The antibody Fv covered a patch of an OsmC-like protein formed mainly by two neighbouring stretches of loop and short helix, where acidic and basic side chains flank a tyrosine and a proline.

Target sequence: MGVELTWQSNLEFRATDKSDGHAVQLDAGYPISGTHNGQTPVEVLLSSLGGCMGISLMTTLRNYETAVESLTLELEAHKADNLPNRIESIDLVVHIVTDIPKNRIERALQLSHDKYCTISNTIRADIQVTLIYNGEAIERRETDNE

Starting Fv: VH: QVQLQESGPGLVKPSETLSLTCTVSGFSGSLPALHWVRQAPGKGLEWLGVIYARGNTVYNTPFTSRLTISVDTSKNQFSLKLSSVTAADTAVYYCARSTQMALPHWGQGTLVTVSS VL: EIVLTQSPDFQSVTPKEKVTITCRASQSVDDHLHWYQQKPDQSPKLLIKHATTLQSGIPSRFSGSGSGTDFTLTINSLEAEDAATYYCQQSEDYPFTFGQGTKLEIK

Numbering is sequential along each chain, and binder residues are marked VH or VL. At the start, CDR-H2 lay along target T66 to E69, CDR-H3 met target Y64 and the D99 to P101 loop, and VL reached target N103 and R104 in the following helix. All structures and effects came from calculations on the interface, and none was measured experimentally.

## Round 1: CDR-H3 and CDR-L2

VH T99K/M101N was combined with VL H50W. VH T99 had grazed target D99, VL H50 had rested on target P101, and VH M101 had nestled against target Y64, D99, I100 and P101. Computed binding went down sharply, and no reliable pose emerged. Losing the nonpolar methionine was a plausible cause, though the replacements were not separated.

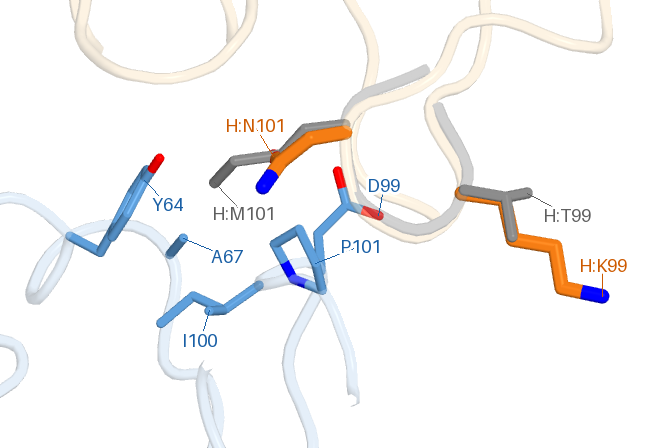
VH T99K/M101N laid onto the parent pose near target Y64, D99 and P101, with old side chains gray, new ones orange and target residues blue. In every panel, a dashed line is a polar contact in that particular model; some don't hold up in repeat predictions, and the text doesn't count them.

## Round 2: CDR-H2

VH Y52M replaced a tyrosine lying against target T66 and A67. Computed binding held steady, and the parent sequence was retained. Methionine kept both contacts and reached target E69, while VH N56 lost a hydrogen bond. The aromatic ring therefore seemed dispensable.

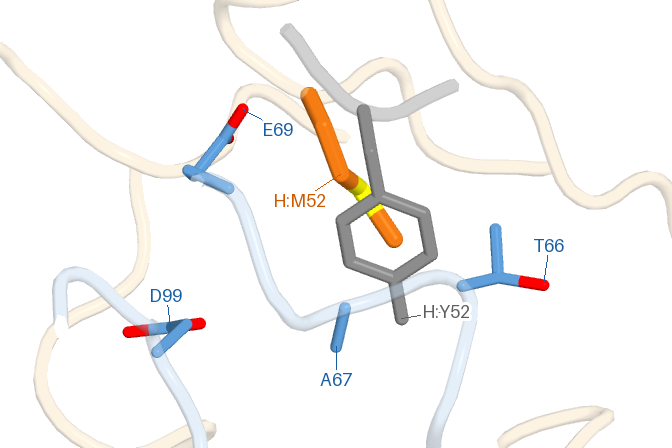
VH Y52M beside target T66, A67 and E69.

## Round 3: A pair in CDR-H2

VH Y52M/R54F repeated that replacement and also removed an arginine that touched target E69 and hydrogen-bonded to the target V68 backbone. The pair was expected to reduce affinity greatly and could not be placed with confidence. Since VH Y52M alone was tolerated, suspicion fell on the phenylalanine, perhaps a poor neighbour for acidic target E69.

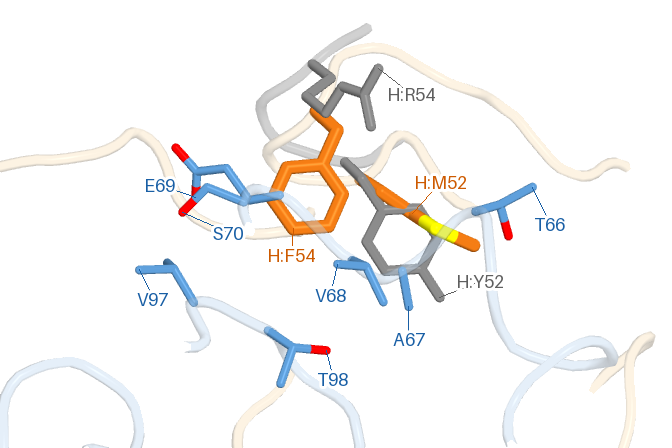
VH Y52M/R54F laid onto the parent pose near target T66, A67, V68 and E69.

## Round 4: CDR-L3

VL S91L enlarged a serine that only brushed target Y64. Computed binding went down. The leucine's backbone hydrogen-bonded to target Y64 and other VL residues gained contacts, so the contacts did not explain the decline.

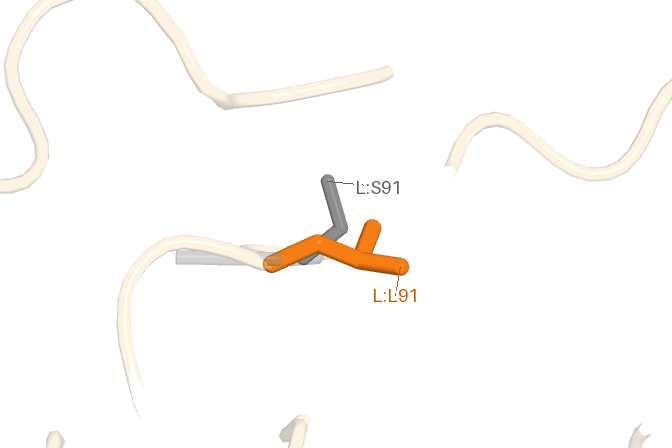
VL S91L, with no target residue close enough to be drawn.

## Round 5: A pair in CDR-H3

VH Q100E/M101F changed two residues whose backbones bonded to target D99. The glutamine had also touched target P101, K102 and Y133, and the methionine target Y64, I100 and P101. Computed binding went up, making this the parent sequence.

VH F101 kept the methionine's packing and added target A67. VH E100 left target Y133 but took over the backbone-to-backbone bond with target D99. The ring may have filled the nonpolar patch better, and the acid may have suited nearby target K102, but neither was tested alone.

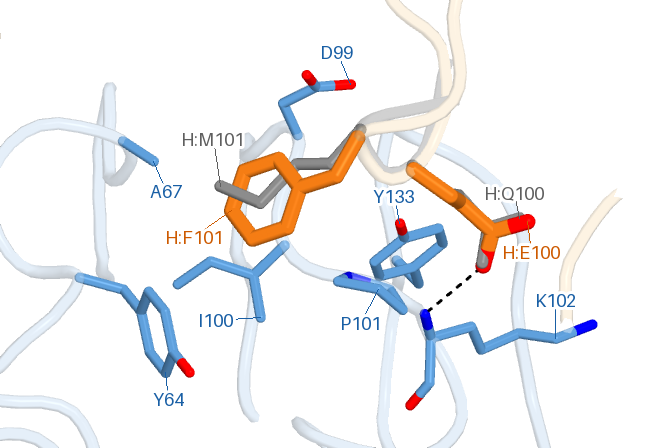
VH Q100E/M101F among target Y64, A67, D99, P101, K102 and Y133.

## Round 6: VL position 32

In CDR-L1, VL H32L replaced a histidine that lay against target P101 and R104 and hydrogen-bonded to the latter. The replacement was expected to enhance affinity and was carried forward. Leucine kept both packing contacts without the bond, VL D30 reached target R104, and VH S30 and F101 gained hydrogen bonds. A nonpolar side chain probably better matched the proline ring and the arginine's aliphatic stem.

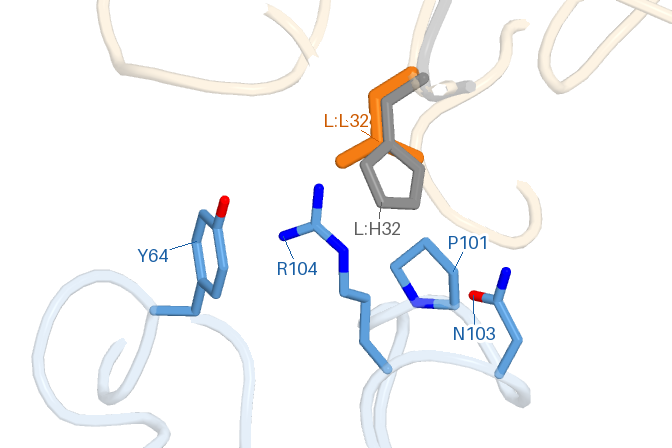
VL H32L beside target P101 and R104.

## Round 7: VL position 31

VL D31N neutralized a CDR-L1 aspartate that hydrogen-bonded to target N103. Computed binding was essentially unchanged, so the parent sequence stood. Asparagine only skimmed target N103, suggesting that the bond contributed little.

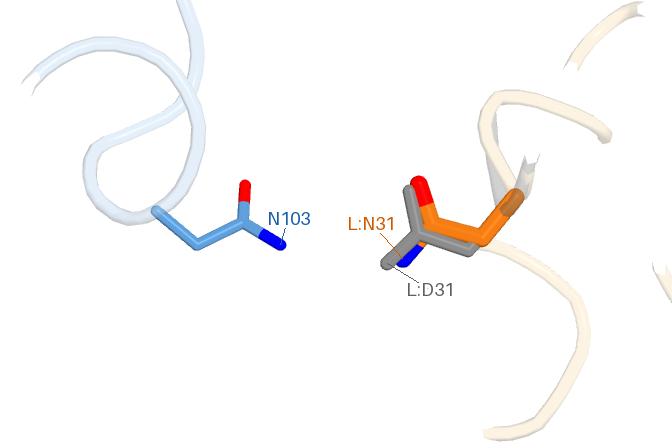
VL D31N beside target N103.

## Round 8: CDR-H1, CDR-H3 and CDR-L1

VH A33N/T99I altered two residues in faint contact with target D99, while VL D31N again replaced the partner of target N103. No appreciable change in affinity was predicted, and the variant was set aside. All three new side chains made only glancing contact, consistent with tolerant positions.

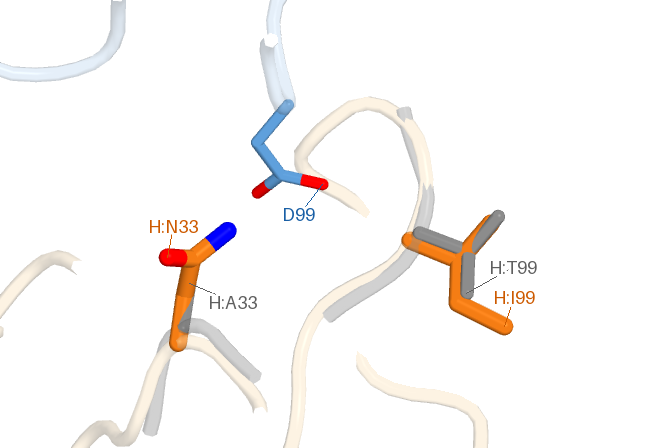
VH A33N/T99I near target D99.

## Round 9: CDR-H2, CDR-H3 and CDR-L3

VH V58T/S98Y came with VL E92W. VH V58 had touched target T66, VH S98 had hydrogen-bonded to target D99, and VL E92 had made a salt bridge with target R104 and a backbone bond to target Y64. Computed binding went down.

The pose shifted, with VH T58 bonding to target T66, VH Y98 bonding to the target D99 backbone, and VL W92 lying against target R104 and R107. The added bulk or the lost salt bridge may have outweighed these new contacts.

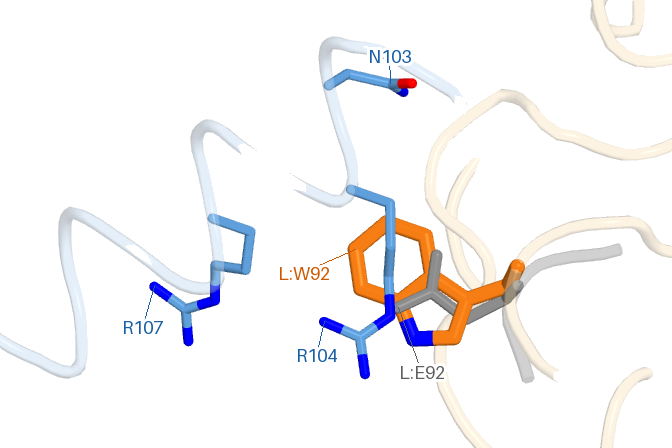
VL E92W near target N103, R104 and R107, with the old binder laid onto the new pose.

## Round 10: Across the VH loops

VH S30K/Y52S/S98H replaced the serines bonded to target E69 and D99, along with the tyrosine covering target T66 and A67. Computed binding went down steeply, leaving no trustworthy pose. Lost packing at VH 52 or crowding at VH 98 could have been responsible, but no single cause was isolated.

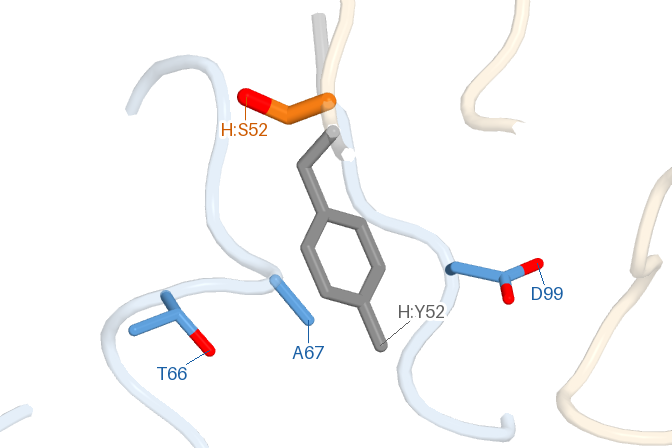
VH Y52S laid onto the parent pose near target T66, A67 and D99.

## Round 11: VH 101 and VL 94

VH F101K was paired with VL Y94Q in CDR-L3. The phenylalanine had pressed against target Y64, A67 and D99 to P101, while the tyrosine had lightly touched target N63, Y64, T66 and A67. Together they were expected to reduce affinity markedly.

Lysine still bonded to target D99 through its backbone but lost target Y64, A67 and I100, and glutamine made no lasting contact. A charge on this nonpolar patch was probably costly, although the VL replacement may have contributed.

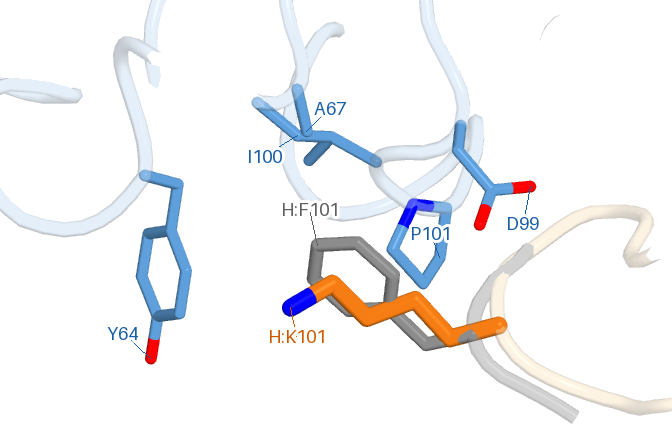
VH F101K among target Y64, A67, D99, I100 and P101.

## Round 12: VH 101 and VL 91

VH F101P removed the same ring from the patch around target Y64 and P101, and VL S91I replaced the serine grazing target Y64. Computed binding went far down, with no dependable pose. Proline lacks both the reach of phenylalanine and a backbone NH to donate to target D99. Isoleucine may also have hurt, as leucine had at VL 91.

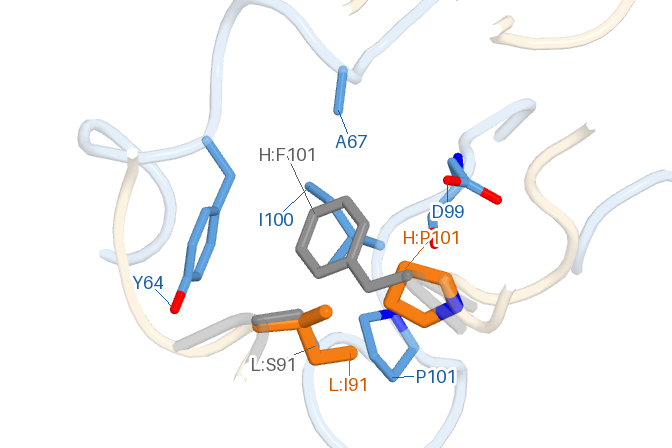
VH F101P and VL S91I laid onto the parent pose near target Y64, D99 and P101.

## Round 13: VH 32, 56 and 99

VH P32K/N56R/T99I changed one residue in each VH CDR. The proline had made no stable contact, the asparagine had touched target T66 and bonded to its backbone, and the threonine had brushed target D99. Computed binding went up, and all three entered the parent sequence.

VH R56 stayed against target T66 and formed a salt bridge with target E65, VH K32 reached target N134, and VH I99 remained peripheral. The new charge pair was a likely contributor, though its share was not established.

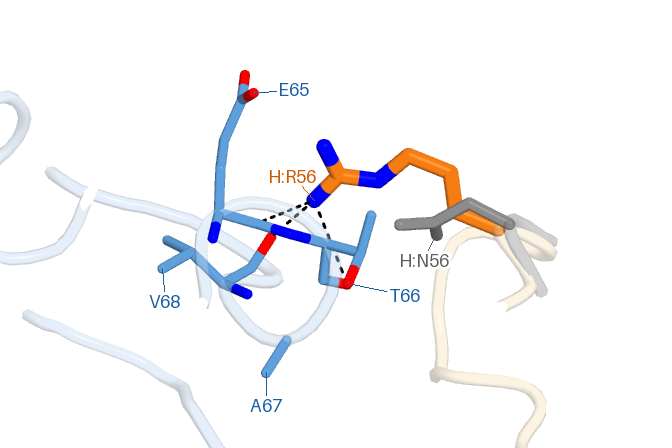
VH N56R beside target E65, T66, A67 and V68.

## Round 14: CDR-H1 and CDR-H3

VH K32W/E100H replaced the lysine touching target N134 and the glutamate engaging target D99, P101 and K102. This was expected to reduce affinity, and it was not kept. Tryptophan only grazed target E69. Histidine gained target Y133 but lost the bonds to the backbones of target D99 and K102. Those losses, or that of target N134, may have outweighed new packing by VH L31.

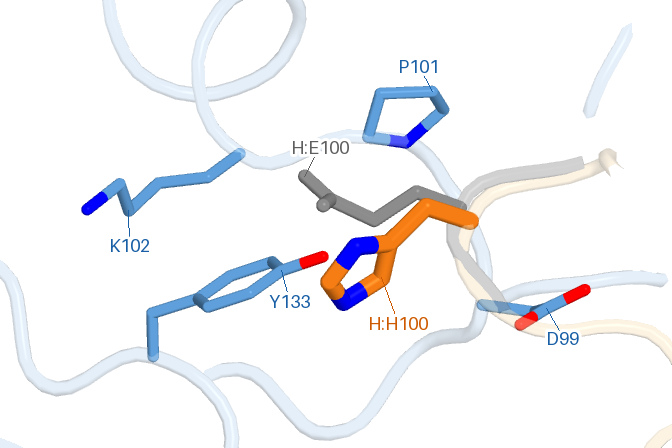
VH E100H among target D99, P101, K102 and Y133.

## The resulting design

The best design came from round 13 and carried VH P32K/N56R/T99I/Q100E/M101F with VL H32L. Its computed binding was far above that of the starting Fv, and its interface was modelled with confidence.

Final Fv: VH: QVQLQESGPGLVKPSETLSLTCTVSGFSGSLKALHWVRQAPGKGLEWLGVIYARGRTVYNTPFTSRLTISVDTSKNQFSLKLSSVTAADTAVYYCARSIEFALPHWGQGTLVTVSS VL: EIVLTQSPDFQSVTPKEKVTITCRASQSVDDLLHWYQQKPDQSPKLLIKHATTLQSGIPSRFSGSGSGTDFTLTINSLEAEDAATYYCQQSEDYPFTFGQGTKLEIK

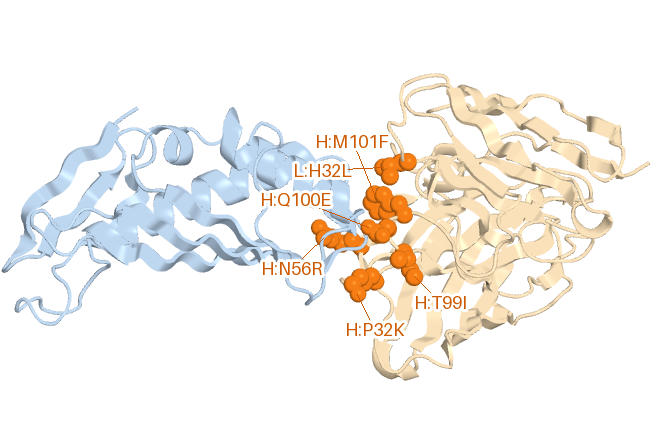
The final complex, with the target pale blue, the binder pale orange and side chains that differ from the start as orange spheres.

## What the predictions favored

At the centre, the predictions favored a large nonpolar side chain at VH 101, with phenylalanine covering target Y64, A67, I100 and P101. Beside it, a small serine at VH 98 and the backbone of glutamate at VH 100 held target D99. Leucine at VL 32, against target P101 and R104, was the only gain traced to a single replacement.

Around this core, the preferred design matched charges, with VH R54 and R56 facing target E69 and E65, and VL D30 and E92 facing target R104. Either tyrosine or methionine served at VH 52, and either aspartate or asparagine at VL 31.

The predictions disfavored polar, charged or proline residues at VH 101 and larger aliphatic residues at VL 91. Variants with aromatic replacements at VH 32, 54, 98 or 100, or at VL 92, also fared poorly. Apart from VL S91L, these warnings came from combined replacements and remained tentative for each position alone.